# Designing an antibody Fv against a Spo0E-like protein

The target is the Spo0E-like sporulation regulatory protein of Tepidibacter formicigenes: MFESKQLNHILKSLDYSISSLENDLIKYEDYFSNEEIMQILDQLNEYKNIHLKIEWLITNKELQQFLE

The starting Fv, numbered sequentially along each chain, is: VH: QVQLVQSGAEVKKPGASVKVSCKASGYTSKLLTISWVRQAPGQGIEWMGWILPINGQTNYAQKVQGRVTMTTDRSTSTAYMDLRSLRSDDTAVYYCARGRYKFWLVDTSDYSMDVWGQGTTVTVSS VL: DVVMTQSPLSLPVTLGQPASISCRSSQSLLGINGSTSLNWFQQRPGQSPRRLIYKVSNRDSGVPDRFSGSGSGTDFTLKISRVEAEDVGFYYCMQDVYDYSTFGGGTKVEIK

This is the structural model for those sequences.
């Protein structure tokens, strides 16, 4: 089980990855095929879902800090 | 030049469905979205949702969640909005408008509803 | 969800005089990316809406420079420096900072 500080580091890493992929789509859209764009969008959606889950874990860990 | 041309007016009875089309021409970006809004007579503008044509991803307003389906046909550059279980308070002019996929960390708001269709009047009466 | 409140609901103005429309949001419109996607639309009688301003203060191409937008956070203003007859109609603010859009209730501008 990750600690809250570790979960926040994972969020920072995800922010970097999301920002990088989003910038690639903006800057290099014309160089990507439709299939490549769809793959990048799929990956972005996965990262956003993980980001939301980790935010949820941080919130719940703070609420349950005295159970362990 | 981007243009959005919508299908013609519809008259429906309560409980029926309506499907409005929005044909785009002059599209130049693969990341453009189509948003749908409506305006009841004498009322303001209400957002219904958007669709991203390249992968079919959607986001619907809570008020119409469960009754609306947005789709696209990329071969004809046409977006569709299907509203089911119509009620009299669904009477409105329905518009499509162009947007751009909203990224989390990169600003793309330059294209927020910058081009609009001409509107489609849907009348729901018994 | 973010609520957008416009005032006034009706704004009679004398031709050639300034007009000012306020838009307030229930939450800050400063996005995570540091920008504010607050937009202004004009709807002339019998027409589709037309975007005038995006990102608070950026005029769209072809929009006269008598239109200007300002504001930050939760408070935003559209100004028309000198109202012309063609400016009659409804004006709406809209946010799409989040993955959904919310419109203000609208302001009717009329020549008195």
């Amino acid at each position: 089980m990750f600690e809250s500080k570790q979960l926040n580091h994972i969020l920072k890493s995800l922010d970097y990855s999301i920002s990088s992929l989003e910038n690639d789509l903006i800057k290099y859209e014309d160089y990507f095929s439709n299939e490549e764009i769809m793959q990048i969008l799929d990956q972005l959606n996965e990262y956003k879902n993980i980001h939301l889950k980790i935010e949820w874990l941080i919130t719940n860990k703070e609420l349950q800090q005295f159970l362990e | 030049q981007v243009q959005l041309v919508q299908s013609g007016a519809e008259v429906k009875k309560p409980g029926a469905s309506v499907k409005v089309s929005c044909k785009a021409s002059g599209y130049t970006s693969k990341l453009l979205t189509i948003s749908w809004v409506r305006q009841a007579p004498g009322q303001g503008i209400e957002w219904m949702g958007w669709i991203l044509p390249i992968n079919g991803q959607t986001n619907y307003a809570q008020k119409v969640q469960g009754r609306v389906t947005m789709t696209t046909d990329r071969s004809t550059s046409t977006a569709y909005m299907d509203l089911r279980s119509l009620r009299s308070d669904d009477t409105a002019v329905y518009y499509c408008a162009r947007g751009r996929y909203k990224f989390w960390l990169v600003d793309t708001s330059d294209y927020s509803m910058d081009v609009w269709g001409q509107g489609t009047t849907v009348t729901v009466s018994s | 969800d973010v609520v957008m409140t416009q005032s006034p609901l009706s704004l009679p103005v004398t031709l050639g005089q300034p007009a000012s429309i306020s838009c307030r949001s229930s939450q800050s419109l400063l996005g995570i990316n540091g920008s504010t996607s607050l937009n202004w639309f004009q709807q002339r009688p019998g027409q589709s809406p037309r975007r005038l301003i995006y990102k608070v203060s950026n005029r769209d191409s072809g929009v006269p420079d008598r239109f200007s937008g300002s504001g930050s956070g939760t408070d935003f203003t559209l100004k028309i420096s000198r109202v012309e007859a063609e400016d009659v109609g409804f004006y709406y603010c809209m946010q799409d900072v989040y993955d959904y859009s919310t419109f203000g209730g609208g302001t009717k501008v009329e020549i008195k």

All structures and binding outcomes here are computed, not measured.

## Step 1

Problem: What happens with heavy I to Y at position 54, R to N at 100, F to W at 103 and L to M at 105?

Solution: The design ranks far worse. In the parent, heavy I54, F103 and L105 cover target patches around I37, L25 and I18. The variant has no reliable pose, so contacts cannot explain the drop.

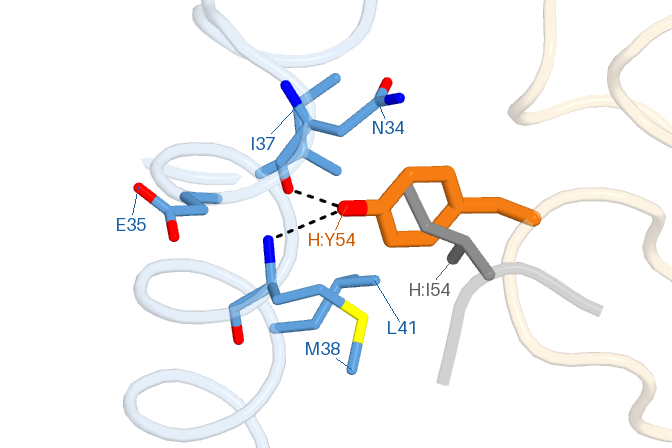
Heavy I to Y at position 54 near target N34, I37 and M38, with the old side chain gray, the new orange and the target blue. Dashes in these pictures mark polar contacts in a single prediction; a bond that most other predictions lack is treated as absent in the text.

## Step 2

Problem: How about heavy S to N at position 29 and N to M at 55?

Solution: The pair is expected to hurt. Heavy N29 keeps serine's hydrogen bond to target E29, and heavy M55 reaches beyond target M38 to L41. That extra packing may not offset heavy Y101 losing its bond to target N45.

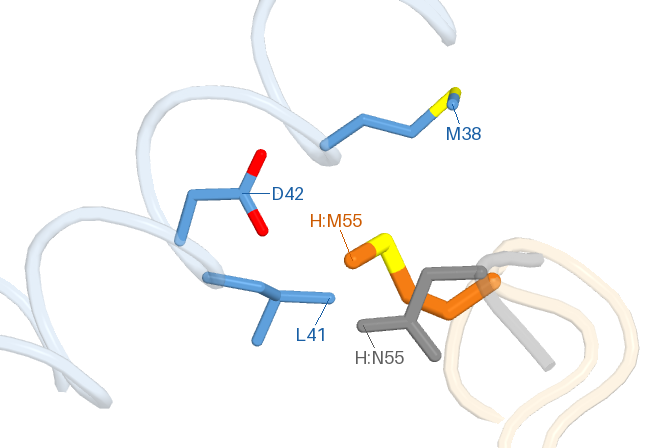
Heavy N to M at position 55 beside target M38 and L41.

## Step 3

Problem: What do heavy S to G at position 109 and light I to R at 32 do?

Solution: They rank better and become the parent. Light I32 had no stable contact, whereas positively charged arginine forms a salt bridge with target E55. This likely explains the gain, though heavy G109, away from the target, could influence loop shape.

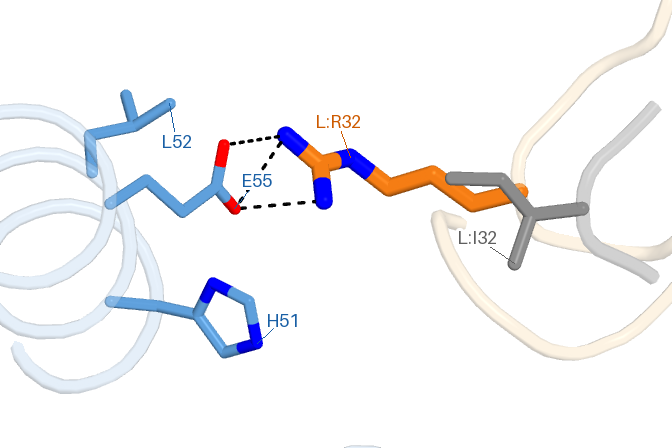
Light I to R at position 32 near target H51, L52 and E55.

## Step 4

Problem: What about heavy I to T at position 54 and F to L at 103?

Solution: The ranking is about level, and the parent stays. Threonine still rests against target N34 and I37. Leucine keeps target E22 and I26 but drops L25, a loss apparently tolerated here.

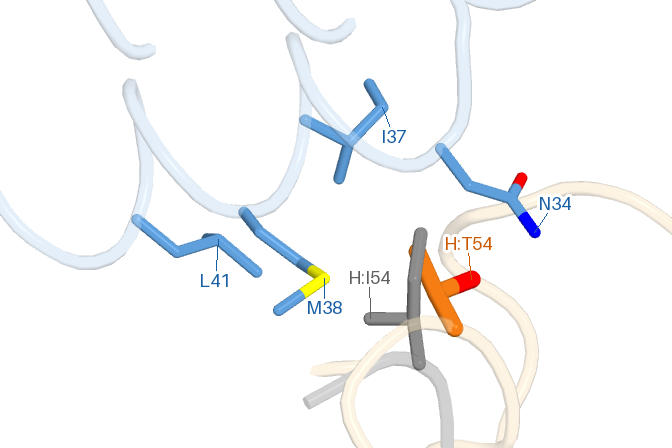
Heavy I to T at position 54 beside target N34 and I37.

## Step 5

Problem: How do heavy I to Q at position 54 and W to I at 104 fare?

Solution: Far worse. Glutamine adds a hydrogen bond to the backbone of target N34, but isoleucine gives up tryptophan's packing against target I18, H51 and L52, suggesting this site needs a broad ring. Light R32 also switches from target E55 to D15.

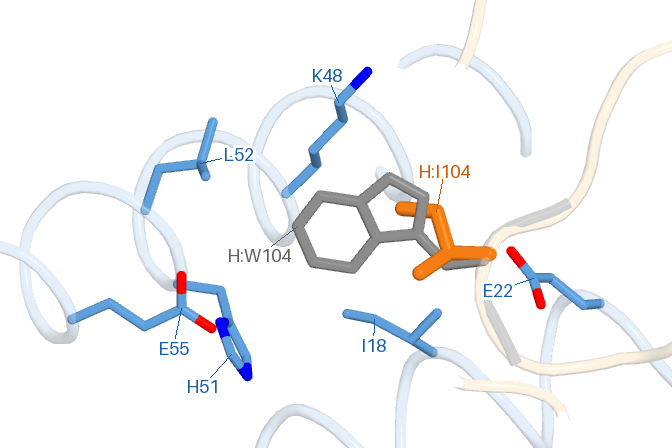
Heavy W to I at position 104 among target I18, K48, H51 and L52.

## Step 6

Problem: What follows from heavy I to V at position 54, Y to F at 101 and K to Q at 102, plus light R to K at 32?

Solution: The set ranks worse. Valine and lysine preserve the old contacts, and heavy 102 still only grazes target K48. Heavy F101 lacks the hydroxyl that bonded to target N45 and K48, one possible cost.

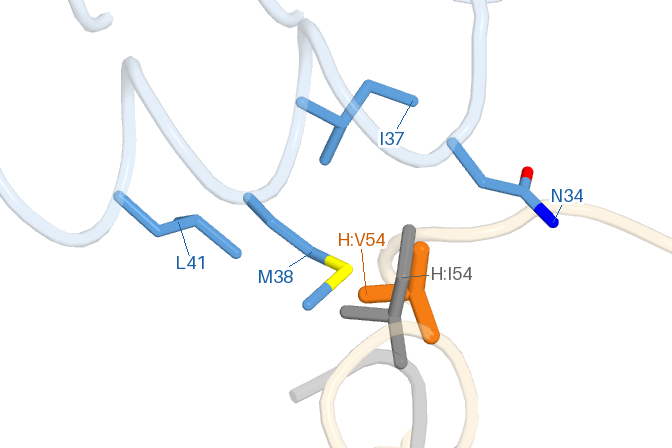
Heavy I to V at position 54 beside target N34 and I37.

## Step 7

Problem: What about heavy L to W at position 52, N to G at 55, F to S at 103 and L to Y at 105?

Solution: Little change is predicted, so the parent stays. Heavy S103 trades packing for a hydrogen bond to target E22, and heavy Y105 adds one to target D15. These may balance heavy W52 and G55 making little or no contact.

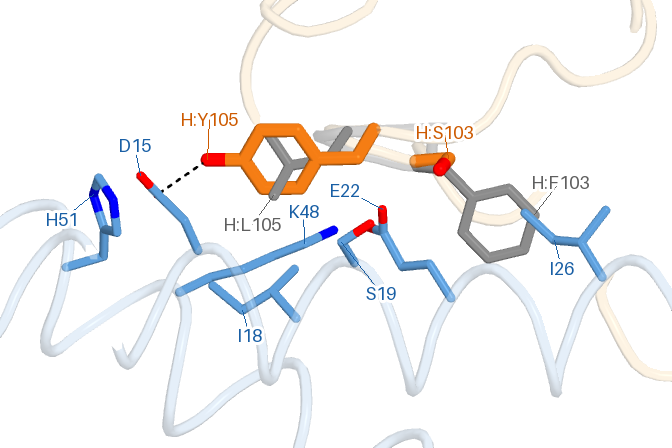
Heavy L to Y at position 105 and F to S at 103 near target D15, I18 and E22.

## Step 8

Problem: How does the Fv take heavy S to Y at position 29, L to D at 31, I to L at 54 and Y to D at 101?

Solution: It ranks far worse. No dependable pose emerges, so any explanation is tentative. Heavy L31 and Y101 both lay against target L41, a greasy surface that plausibly disfavors aspartate's charge.

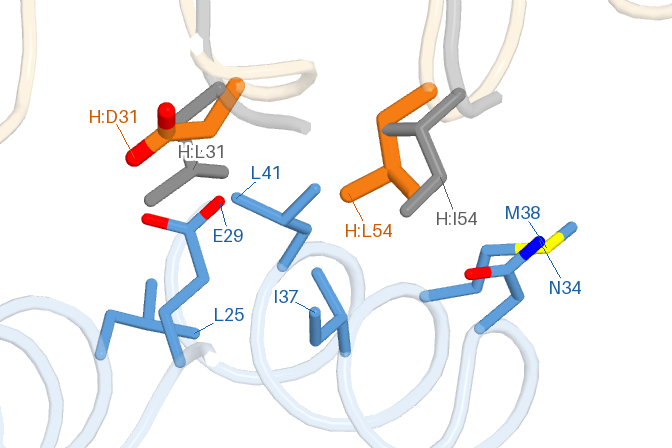
Heavy I to L at position 54 and L to D at 31, overlaid on the parent's pose, near target E29, I37 and L41.

## Step 9

Problem: What do heavy I to P at position 54 and light R to H at 32 bring?

Solution: They are expected to hurt. Proline leaves target N34 and only brushes I37 and M38, while the shorter, mostly neutral histidine loses the bridge to target E55. Either could matter.

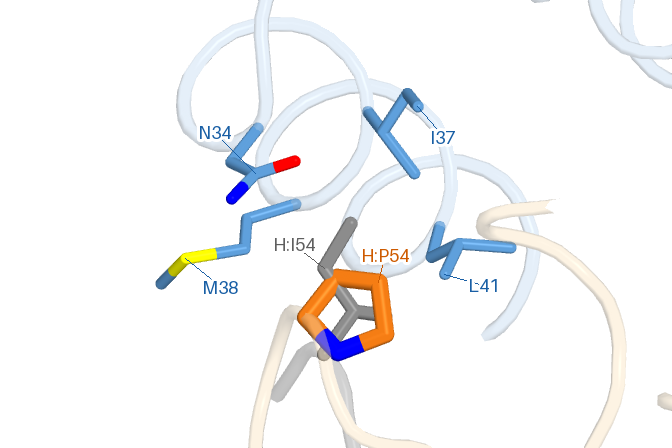
Heavy I to P at position 54 near target I37 and M38.

## Step 10

Problem: And heavy I to L at position 54 with light R to Q at 32?

Solution: This ranks worse. Leucine keeps target N34 and I37 and adds M38, so suspicion falls on uncharged glutamine, which lets go of target E55. Heavy W104 also slips off target L52.

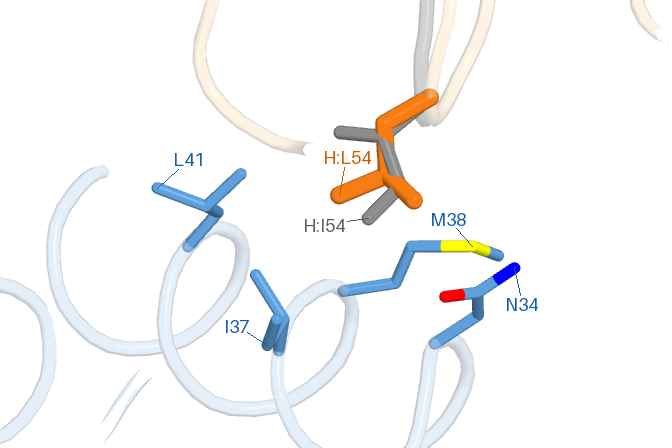
Heavy I to L at position 54 beside target N34, I37 and M38.

## Step 11

Problem: What happens with heavy K to A at position 30 and light R to H at 32?

Solution: The design ranks worse. Alanine keeps the backbone bond to target E29 but loses lysine's bonds to F32 and N34 and its packing on I37. Histidine hydrogen-bonds to target E55, probably a poor substitute for a salt bridge.

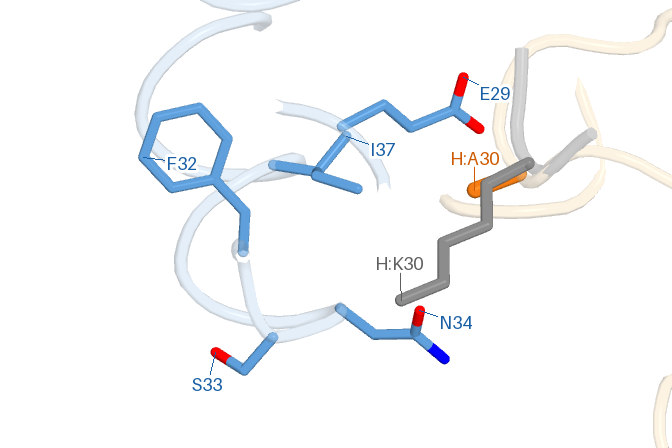
Heavy K to A at position 30 near target E29, F32, N34 and I37.

## Step 12

Problem: How about heavy L to F at position 52 and W to F at 104?

Solution: The pair is expected to help and becomes the parent. Heavy F52 settles against target L41, which leucine hardly reached, while heavy F104 retains tryptophan's contacts. Better coverage of hydrophobic L41 is the likelier source of the gain.

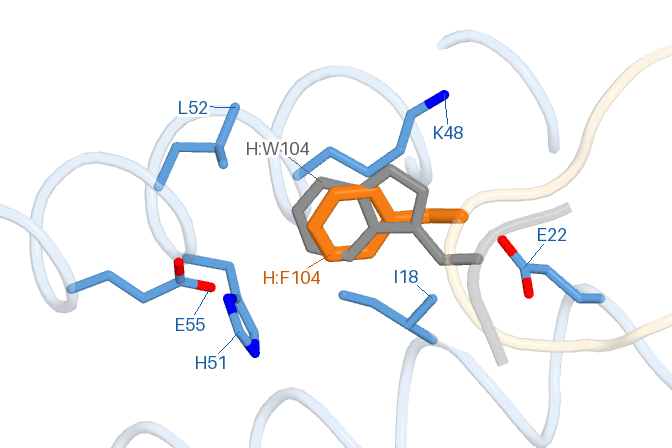
Heavy W to F at position 104 among target I18, K48, H51 and L52.

## Step 13

Problem: What comes of heavy L to W at position 31, R to Y at 100, F to T at 104 and V to N at 106?

Solution: The result ranks far worse. Heavy T104 gains a hydrogen bond to target E22 but abandons I18, H51 and L52, and heavy N106 packs only against target I26. Lost packing probably outweighs the new bond. Light R32 also moves from target E55 to D15.

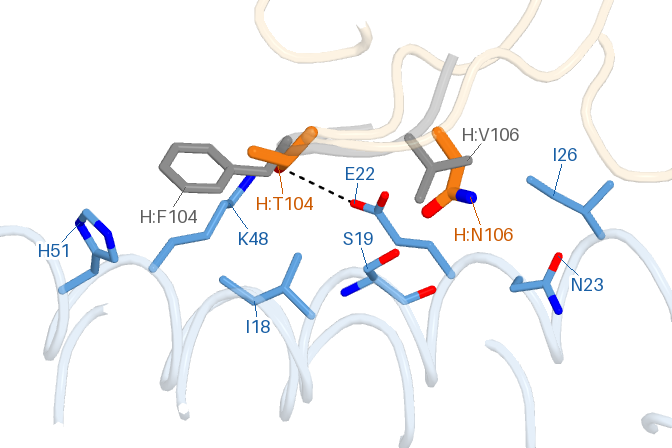
Heavy F to T at position 104 and V to N at 106 near target I18, E22 and I26.

## Step 14

Problem: What about heavy R to N at position 100, F to I at 103 and L to A at 105, plus light R to Q at 32?

Solution: These are expected to hurt badly. Heavy I103 leaves target E22, L25 and I26, heavy A105 no longer reaches target D15 and I18, and the bridge to target E55 disappears. The damage is probably shared.

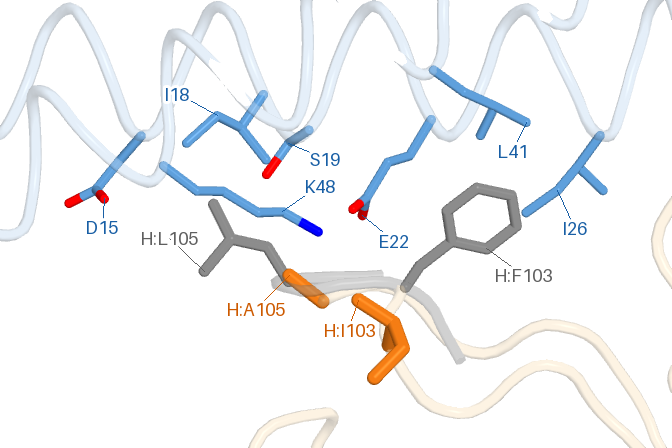
Heavy F to I at position 103 and L to A at 105 near target I18, E22 and I26.

## Step 15

Problem: How do heavy Y to L at position 101, F to W at 104, L to F at 105 and S to T at 112 fare?

Solution: They rank better and become the parent. Heavy L101 still covers target L41, where tyrosine's hydrogen bonds had already lapsed. Heavy W104 keeps the same partners, F105 adds target S19, and heavy T112 stays off the target. Larger rings may fit more snugly, but no replacement is isolated.

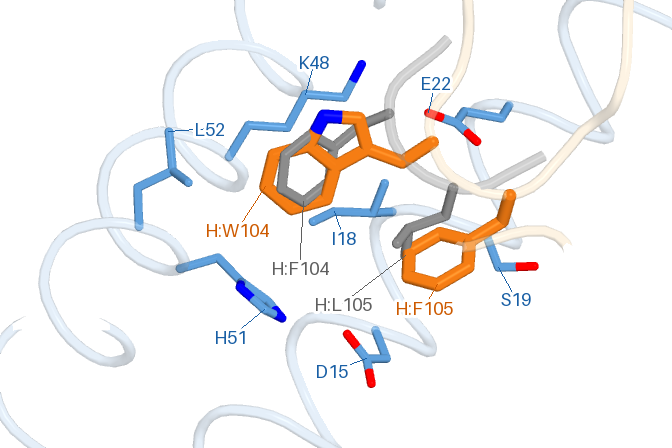
Heavy F to W at position 104 and L to F at 105 near target I18, S19 and H51.

## Step 16

Problem: What follows from heavy K to V at position 30, F to L at 52, L to F at 101 and F to K at 103?

Solution: The design ranks far worse. Valine loses target F32 and I37, heavy L52 retreats from target L41, and heavy K103 drops target L25. Heavy F101 keeps target L41, so the other replacements look more responsible.

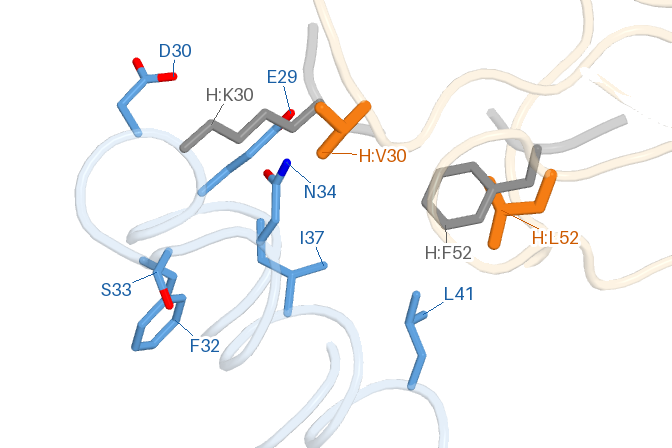
Heavy K to V at position 30 and F to L at 52 near target F32, I37 and L41.

## Step 17

Problem: What do heavy L to Q at position 32, F to L at 52 and F to L at 105 do alongside light Y to T at 100?

Solution: They are expected to hurt. Heavy L105 keeps phenylalanine's partners, and neither heavy 32 nor light 100 holds the target before or after. Heavy L52 and L101 both lose their packing against target L41, a plausible cause.

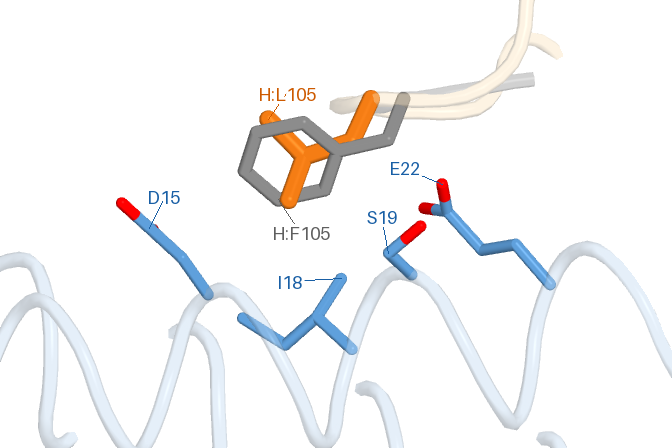
Heavy F to L at position 105 beside target D15, I18 and S19.

## Step 18

Problem: How about heavy W to Y at position 104 and F to M at 105?

Solution: This ranks far worse. Tyrosine loses target L52, methionine keeps the old contacts, and heavy V106 leaves target N23. Tyrosine's hydroxyl may suit the site poorly, but these modest changes do not fully explain the drop.

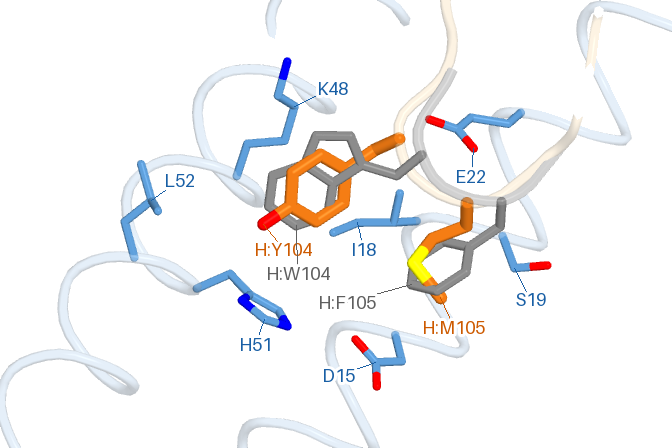
Heavy W to Y at position 104 and F to M at 105 near target I18, H51 and L52.

## What this target wants

The best design comes from step 15, carries the gains of steps 3 and 12, and ranks far better than the start, with a confidently predicted interface: VH: QVQLVQSGAEVKKPGASVKVSCKASGYTSKLLTISWVRQAPGQGIEWMGWIFPINGQTNYAQKVQGRVTMTTDRSTSTAYMDLRSLRSDDTAVYYCARGRLKFWFVDTGDYTMDVWGQGTTVTVSS VL: DVVMTQSPLSLPVTLGQPASISCRSSQSLLGRNGSTSLNWFQQRPGQSPRRLIYKVSNRDSGVPDRFSGSGSGTDFTLKISRVEAEDVGFYYCMQDVYDYSTFGGGTKVEIK

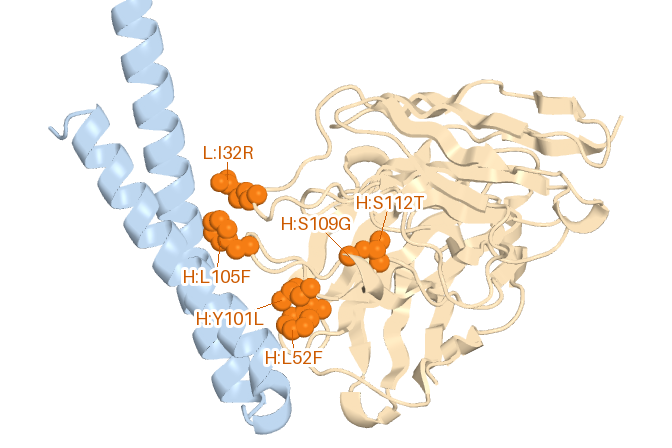
The final complex, with the target pale blue, the binder pale orange and changed side chains as orange spheres.

The predictions favor a largely hydrophobic heavy CDR3, whose backbone at 104 to 106 hydrogen-bonds to target E22. Heavy 104 does best as W or F, covering target I18, K48, H51 and L52. Heavy F105 covers target D15, I18 and S19, and heavy V106 lies against target N23 and I26. Heavy 103 appears more forgiving.

Target L41 favors nonpolar partners, here heavy F52 and L101, while heavy L31 and I54 cover the patches around target L25 and M38. The polar anchors are light R32 bridging to target E55, heavy S29 and R100 engaging target E29, and heavy K30 reaching the backbone of target F32.

The modelled results argue against I, T or Y at heavy 104, shortening heavy K30, returning heavy F52 to leucine and removing the charge at light 32. Because replacements always came in groups, each preference remains an inference.